Biochemist: The target is a fibroleukin-like protein from Scomber mackerel, possibly just one domain, and the binder is a nanobody. The site combines helices, loops and a strand.

Target: MEQHGGGWTVLQNRQDGSVSFNRTWAQYRAGFGELDGEFWLGNDMINLLTRDREMMLFVELVDFEGGMGYAQYDHFRVSSERLRYKLSVRGYSGTAGDSFTYSRSYDHNNRWFTTPDRDHDRYPSGNCGAYYSSGWWFDACMAANLNGRYYTGRYKGIRDGIFWGTWHNISTEYYPTNDRQSFKSVRMMIRPKGFTP

Starting nanobody: DVQLQESGGGSVQAGGSLTLSCTASGLRVRYTIMGWYRQAPGKERELIATITSLGYANYKDSVQGRFIITRDNTGDNTKSTVTLQMNRLKPEDTAVYYCNTFDALYQIKTWGQGTRVTVSS

Modelled complex:
Amino acid sequence: MEQHGGGWTVLQNRQDGSVSFNRTWAQYRAGFGELDGEFWLGNDMINLLTRDREMMLFVELVDFEGGMGYAQYDHFRVSSERLRYKLSVRGYSGTAGDSFTYSRSYDHNNRWFTTPDRDHDRYPSGNCGAYYSSGWWFDACMAANLNGRYYTGRYKGIRDGIFWGTWHNISTEYYPTNDRQSFKSVRMMIRPKGFTP
Amino acid sequence: DVQLQESGGGSVQAGGSLTLSCTASGLRVRYTIMGWYRQAPGKERELIATITSLGYANYKDSVQGRFIITRDNTGDNTKSTVTLQMNRLKPEDTAVYYCNTFDALYQIKTWGQGTRVTVSS
């Protein structure tokens, strides 16, 4: 990826809803989607890339109302499948707010990956991946989910869209209604720490 | 840079089997997802199978259970050979089959030259 000073590796892209992210553990492990469009790179490849070299994470967010922003983390690593693809993320900066480490109740750092068919979340009586139709580093359940269902504009019900809690005001807007918003586009990208163009 | 070499292909009658092979070499081969696409006459090129460097495969529904993709990594992960075993072939499997690598680090696709497969009824 040559944008933003170059050297970026894209892990995930959302733009039009053409690819379902309601996928199994095996599919999240291997990767899915179209590399020229919407895709998930694959948890094994993400582990390999972040294990072999210290990486930073850049998350790009664009909503349907013209809002643009980003979240950047100076450290991003995903563990192996044996360690349940545990997320390690720290060193937040950006305009979107830190929804990975939002609160004690919604903390994605150090969480295992969960999919609809493989429950590793911290919710004792259910599967967050099944409930939110996605694979993600669920707590019980989340303040962020960039792998949520793609909605074009507003949606109703639970927050199963592409969600970033500090953007979508998780703390102050609390209604399972017909007034939720999602994102028009999302990109998760990594680059080696200390990269110089 | 990743270099590709394809082999296999040819003609068989319906119900027969063929094996396609693709060897990728280069320093970044460990960061590649490899796979096979096919393009039938008058149709768009379609992805039929992928395999990660750790051997995890995915298949298009139309070939699931009939096609088997495997990957053998040699050297210090600088060379990979991917094999597509195609069983119980049908006339609708007739196409040009392309080996593909995706270098996940630089996100560059490399395509093979294409291998013709013809299945007679």
């Amino acid at each position: 990826m040559e944008q933003h000073g170059g050297g970026w590796t894209v892990l995930q892209n959302r733009q039009d809803g053409s690819v379902s992210f309601n996928r199994t553990w095996a599919q999240y492990r291997a990767g899915f989607g179209e590399l020229d469009g919407e895709f998930w790179l694959g948890n094994d490849m993400i582990n390999l890339l972040t294990r072999d070299r210290e990486m930073m994470l850049f998350v790009e967010l664009v909503d349907f109302e013209g809002g643009m922003g980003y979240a950047q983390y100076d450290h991003f690593r995903v563990s192996s499948e044996r360690l349940r693809y545990k997320l390690s993320v720290r060193g937040y900066s950006g305009t979107a707010g830190d929804s990975f480490t939002y609160s004690r109740s919604y903390d994605h750092n150090n969480r295992w990956f969960t999919t609809p068919d493989r429950d590793h979340d911290r919710y004792p009586s259910g599967n967050c991946g099944a409930y939110y139709s996605s694979g993600w580093w669920f707590d019980a359940c989340m303040a962020a989910n960039l792998n949520g269902r793609y909605y074009t504009g507003r949606y109703k019900g639970i927050r199963d869209g592409i969600f970033w809690g500090t953007w979508h005001n998780i703390s102050t807007e609390y209604y399972p209604t017909n007034d939720r918003q999602s994102f028009k586009s999302v990109r998760m990208m990594i680059r080696p720490k200390g990269f110089t163009p | 840079d990743v270099q590709l070499q394809e082999s296999g292909g040819g003609s068989v009658q319906a119900g027969g089997s063929l094996t396609l092979s693709c060897t990728a070499s280069g320093l970044r081969v460990r960061y590649t997802i490899m796979g096979w696409y096919r393009q039938a006459p008058g149709k768009e090129r379609e992805l039929i199978a992928t395999i990660t460097s750790l051997g995890y495969a995915n298949y298009k529904d139309s070939v699931q259970g009939r096609f088997i993709i495997t990957r053998d990594n040699t050297g210090d992960n600088t060379k990979s050979t991917v094999t597509l075993q195609m069983n119980r072939l049908k006339p609708e499997d007739t196409a040009v089959y392309y080996c593909n690598t995706f270098d996940a680090l630089y996100q560059i696709k490399t395509w093979g030259q294409g291998t013709r497969v013809t299945v007679s009824s």

What meets what?

Structural biologist: Both the structures and the binding outcomes are computed, not measured. Numbering runs sequentially along each chain. The nanobody's CDR1 lies against target Met45, Leu48, Leu49 and Asp52, and CDR2 against Arg29, Ala30, Gly31 and Asp44. CDR3 reaches the target's Thr9–Val10 strand, Leu35, Asp36 and nearby hydrophobic residues.

Biochemist: With the starting nanobody as the incumbent, what does Ile33Leu do?

Structural biologist: Predicted binding is much weaker. Ile33 in CDR1 only grazes target Ala30, Leu41 and Met45, yet the leucine variant has no reliable pose. Such light contacts don't explain the loss; isoleucine's branching may help shape the loop.

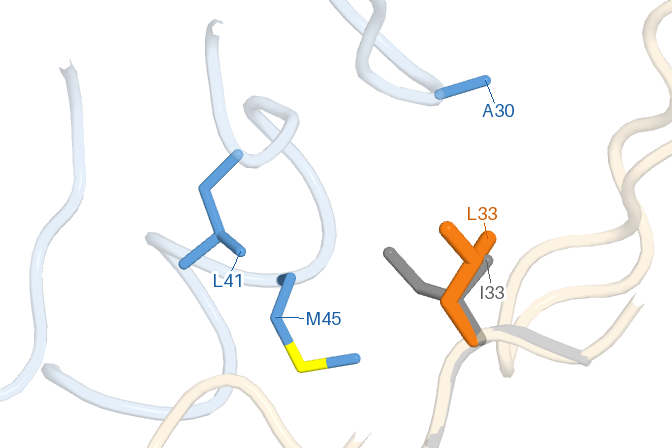
Ile33Leu overlaid on the incumbent's pose near target Ala30, Leu41 and Met45, with the old side chain gray, the new orange and target residues blue. The close-ups each come from a single predicted structure, whose polar contacts are dashed; the text counts only contacts that most of the models share.

Biochemist: And Leu105Gly, in CDR3?

Structural biologist: It is expected to reduce affinity sharply. Leu105 rests against target Leu49 and hydrogen-bonds through its backbone to Thr9. Glycine removes the side chain and adds flexibility, which may be why the placement becomes uncertain.

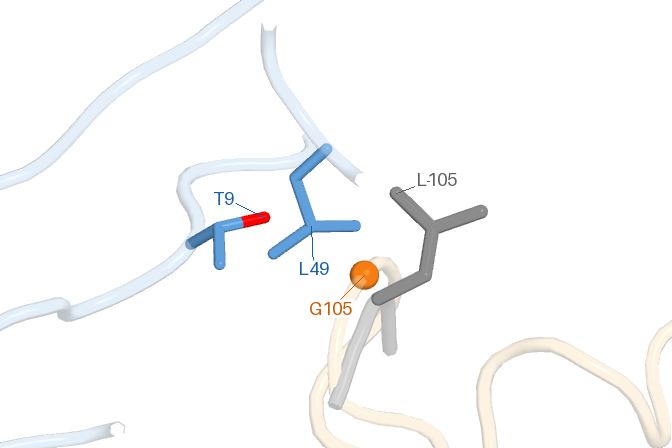
Leu105Gly with target Thr9 and Leu49.

Biochemist: What about Leu105Tyr + Lys109Asn?

Structural biologist: That variant comes out far behind in the prediction, without a dependable pose. Uncharged asparagine cannot keep Lys109's salt bridge to target Asp36, and tyrosine adds bulk near Leu49, but their effects can't be separated.

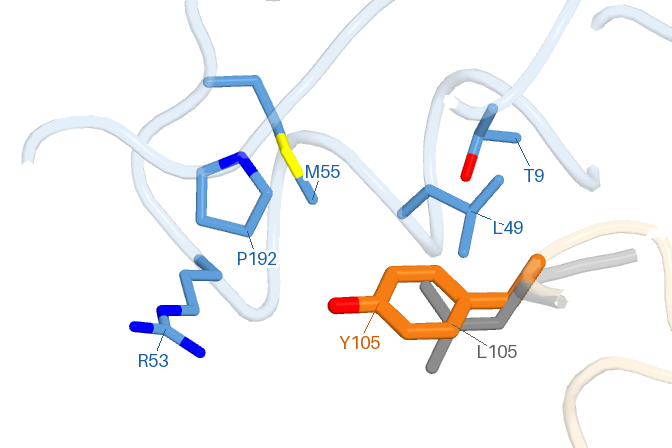
Leu105Tyr overlaid on the incumbent's pose near target Thr9, Leu49 and Arg53.

Biochemist: Leu54Ile, in CDR2?

Structural biologist: Predicted affinity is lower. Both side chains lie against target Asp44, so the contacts offer no clear cause.

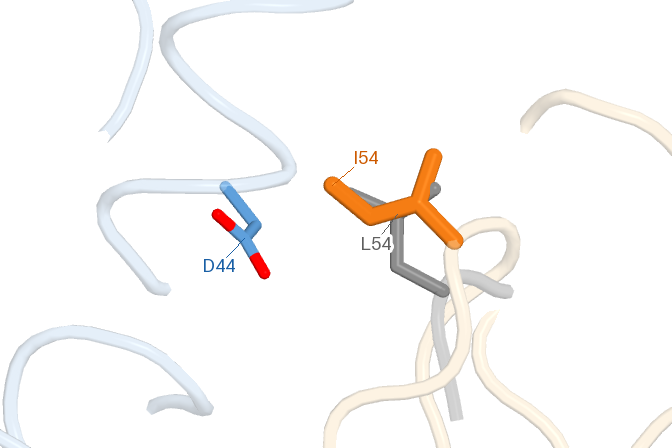
Leu54Ile with target Asp44.

Biochemist: How does Tyr31His + Phe102Trp fare?

Structural biologist: It is expected to be a weaker binder, and its pose is uncertain. Tyr31 covers target Met45, Leu48 and Leu49 and hydrogen-bonds to Asp52, while Phe102 in CDR3 sits on Leu35. Histidine offers less hydrophobic surface and tryptophan needs more room; either could matter.

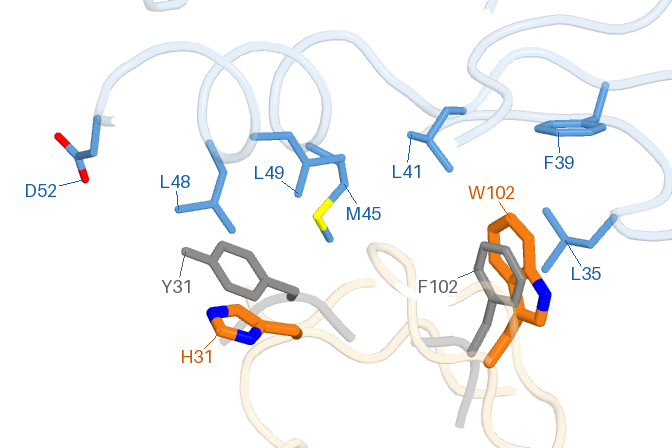
Tyr31His + Phe102Trp with target residues including Leu35, Met45, Leu48, Leu49 and Asp52.

Biochemist: And Thr32Arg + Phe102Lys?

Structural biologist: Predicted binding is far weaker, with no convincing placement. Thr32 only brushes target Met45, and Phe102 covers Leu35. Long, charged side chains plausibly suit these nonpolar neighbors poorly.

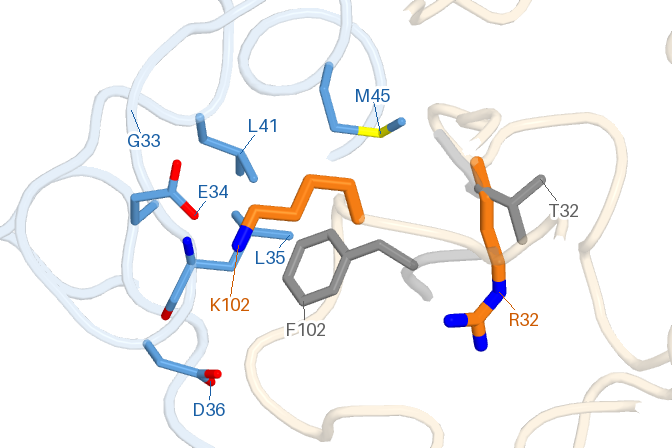
Thr32Arg + Phe102Lys overlaid on the incumbent's pose near target Leu35, Asp36 and Met45.

Biochemist: What happens with Tyr31Arg + Gln107Asn?

Structural biologist: The pair falls far behind in the prediction, leaving the pose unresolved. Gln107 lies along target Thr9 and Val10 and hydrogen-bonds to Val10's backbone, which the shorter asparagine might not reach. Tyr31's ring disappears too, so the cause stays open.

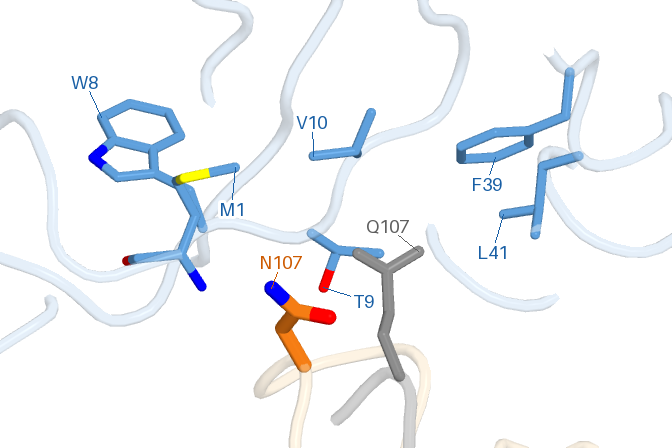
Gln107Asn with target residues including Thr9 and Val10.

Biochemist: Met34Leu, in CDR1?

Structural biologist: It is expected to enhance affinity, and this variant becomes the incumbent. Neither side chain touches the target consistently, but the nanobody's Arg30 now rests on target Leu48. Leucine may act indirectly, by adjusting how the loop sits.

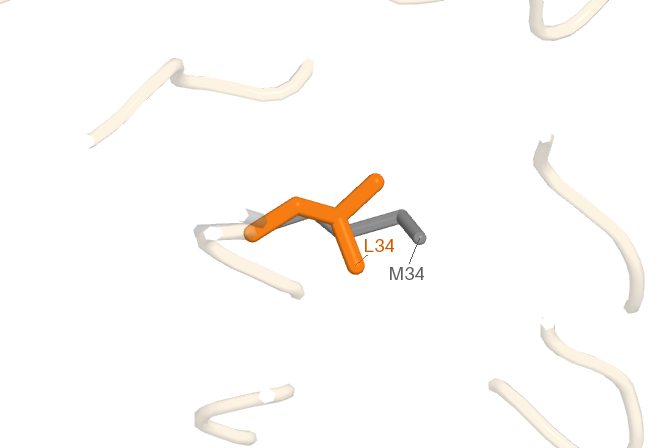
Met34Leu, with no target residue close enough to draw.

Biochemist: On that background, Tyr31Asn + Phe102Val?

Structural biologist: Predicted affinity is much lower, and no trustworthy pose emerges. The rings that covered target Met45, Leu49 and Leu35 give way to smaller side chains, probably leaving hydrophobic surface poorly covered.

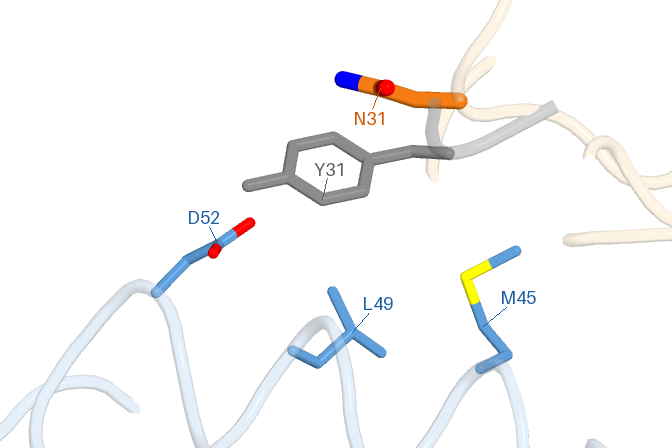
Tyr31Asn overlaid on the incumbent's pose near target Met45, Leu49 and Asp52.

Biochemist: And Arg30Gly?

Structural biologist: Predicted binding is weaker. Arg30 contacts target Leu48 and forms a salt bridge with Asp52, despite the like charge of Arg51 nearby. Glycine merely skims Met45 and Leu48. The nanobody's Tyr31 picks up Leu48 but loses its hydrogen bond to Asp52, apparently a poor trade overall.

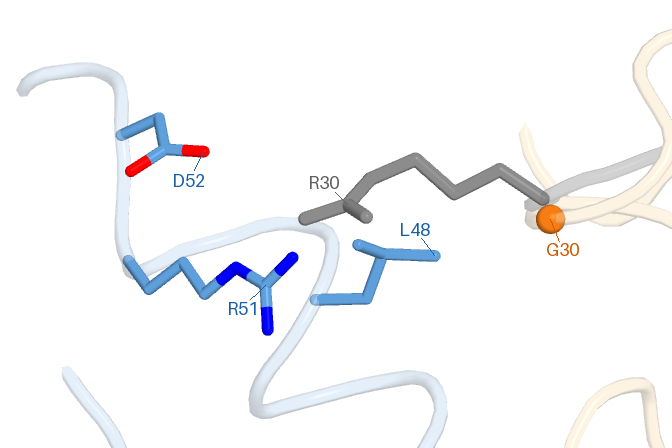
Arg30Gly with target Leu48, Arg51 and Asp52.

Biochemist: What about Phe102Asn + Leu105Phe?

Structural biologist: This is expected to be a much weaker binder. The nanobody adopts a different pose in which neither position holds a steady contact. Their grip on target Leu35, Leu49 and Thr9 is gone, suggesting that together they help locate CDR3.

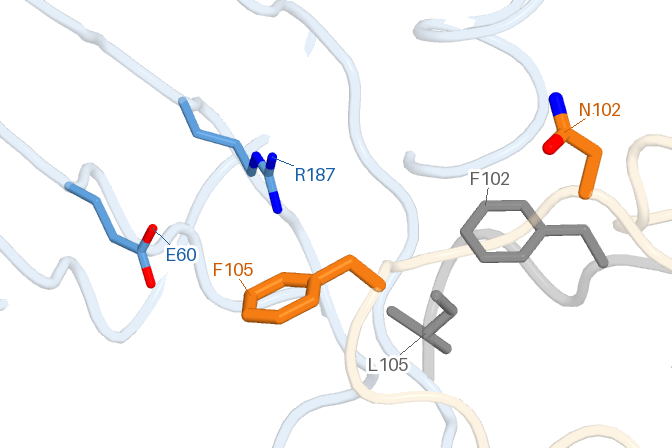
Phe102Asn + Leu105Phe, with the incumbent overlaid on the variant's pose, near target Glu60 and Arg187.

Biochemist: Leu54Phe?

Structural biologist: It comes out ahead in the prediction and takes over as incumbent. Leucine lies only against target Asp44, whereas the ring also reaches Met45 and Leu48. The nanobody's Tyr56 gains a hydrogen bond to Asp44, and Tyr31 settles against Leu48. The wider hydrophobic coverage seems to outweigh losing the Arg30 salt bridge and Tyr31 hydrogen bond to target Asp52, along with Thr52's contact with target Ala30.

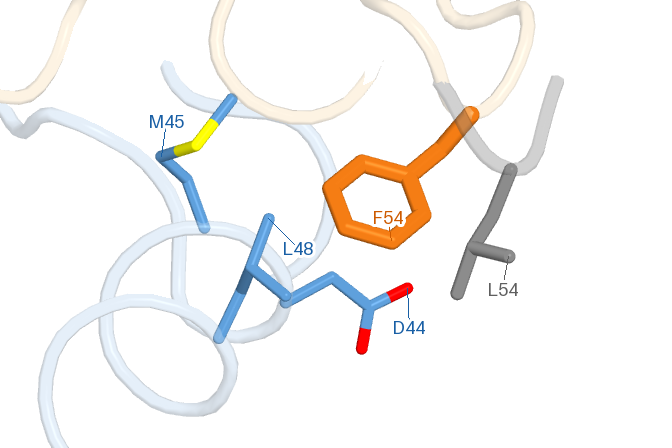
Leu54Phe with target Asp44, Met45 and Leu48.

Biochemist: What does Arg30Glu + Lys109His do?

Structural biologist: Predicted binding is stronger, making this the new incumbent. Glu30 keeps the contact with target Leu48 and removes a positive charge beside Arg51, plausibly easing repulsion. His109 replaces lysine's salt bridge to target Asp36 with a hydrogen bond and close packing. Either mutation, or both, could be responsible.

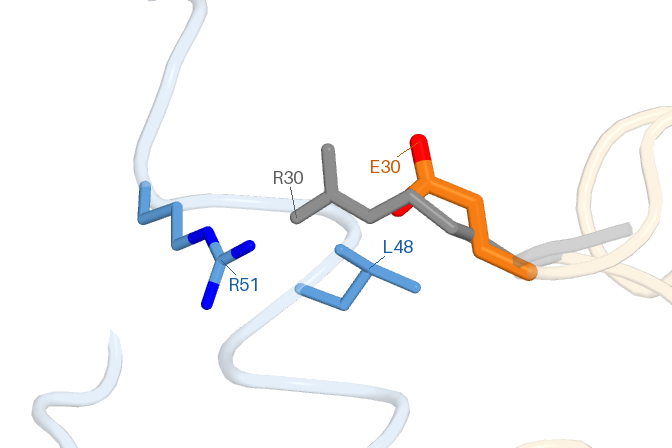
Arg30Glu with target Leu48 and Arg51.

Biochemist: Then Glu30Gln + Phe54His?

Structural biologist: They are expected to reduce affinity. Gln30 has only glancing contact with target Met45, Leu48 and Arg51. His54 hydrogen-bonds to Asp44 and keeps Leu48 but lets go of Met45, while the nanobody's Tyr56 loses its own bond to Asp44. Small gains elsewhere apparently don't compensate.

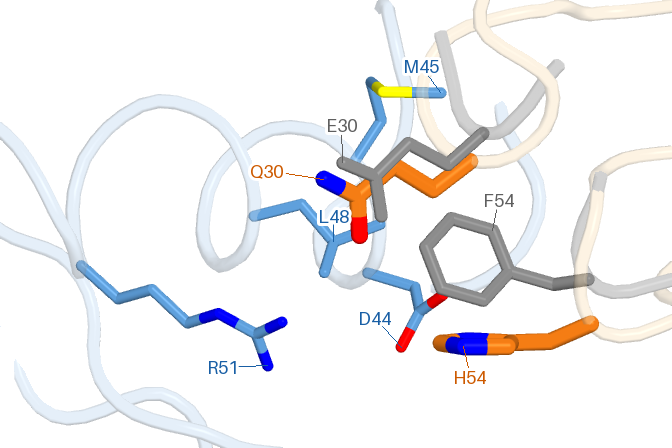
Glu30Gln + Phe54His with target Asp44, Met45, Leu48 and Arg51.

Biochemist: And Tyr31Arg + Leu105Tyr?

Structural biologist: Predicted affinity is about the same, so the incumbent stays. Arg31 just brushes target Met45 and Leu48, where tyrosine lay against Leu48 and Leu49. Tyr105 preserves the backbone bond to Thr9 and the contact with Leu49. Each mutation appeared earlier in a pair that fared far worse, so the partner mutation or the background evidently matters.

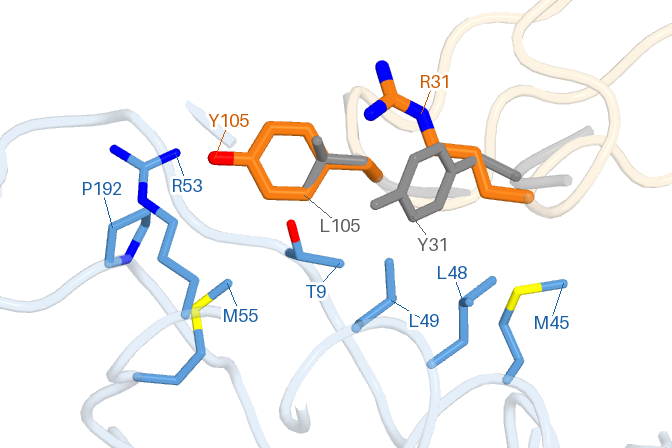
Tyr31Arg + Leu105Tyr with target residues including Thr9, Met45, Leu48 and Leu49.

Biochemist: How about Phe102His?

Structural biologist: It comes out behind in the prediction. Histidine loses hold of target Leu35 and the pose shifts. The nanobody's Ile33 moves from Leu35 to Met45, Thr50 meets Leu35, Tyr31 leaves Leu49, and Asn58 switches its hydrogen bond from Gly31's backbone to Gly33's. This lone mutation suggests that Leu35 needs a nonpolar partner here.

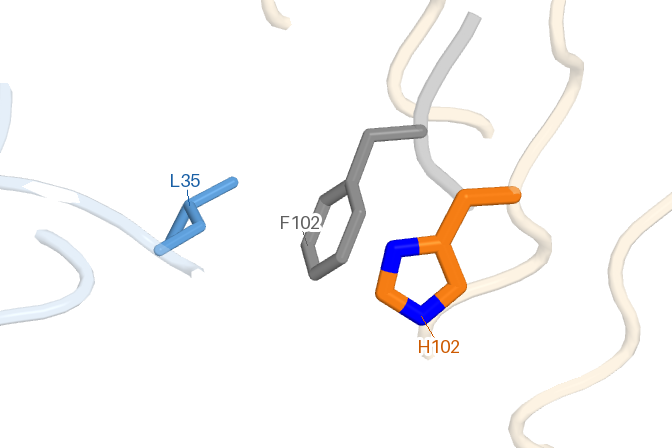
Phe102His with target Leu35.

Biochemist: Which design is best overall?

Structural biologist: The one carrying Arg30Glu + Met34Leu + Leu54Phe + Lys109His. Its predicted binding is much stronger than the starting nanobody's, and its interface is modeled with confidence.

Final nanobody: DVQLQESGGGSVQAGGSLTLSCTASGLRVEYTILGWYRQAPGKERELIATITSFGYANYKDSVQGRFIITRDNTGDNTKSTVTLQMNRLKPEDTAVYYCNTFDALYQIHTWGQGTRVTVSS

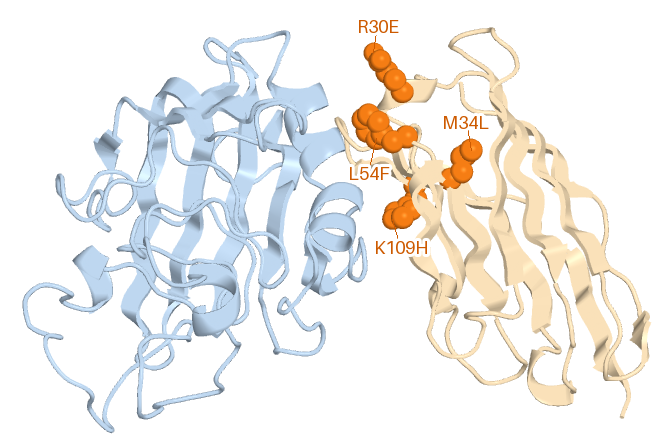
The final complex, with the target pale blue, the nanobody pale orange and the side chains that differ from the start as orange spheres.

Biochemist: So what does this target want from a binder?

Structural biologist: The predictions favor hydrophobic coverage with polar contacts around it. Phe54 spans target Asp44, Met45 and Leu48, while Phe102 and Ile33 cover Leu35. Tyr31 and Leu105 meet Leu49, though arginine and tyrosine together are tolerated at those positions in the improved nanobody. Hydrogen bonds run from Tyr56 to target Asp44, and from Asn58, Leu105's backbone and Gln107 to Gly31, Thr9 and Val10, respectively. Glu30 near target Arg51 and His109 on Asp36 are favored as a pair, and Leu34 helps without steady contact. The predictions discourage glycine at nanobody positions 30 and 105, leucine at 33, isoleucine at 54 and histidine at 102; every other replacement of Phe102 also falls behind, though always alongside another mutation.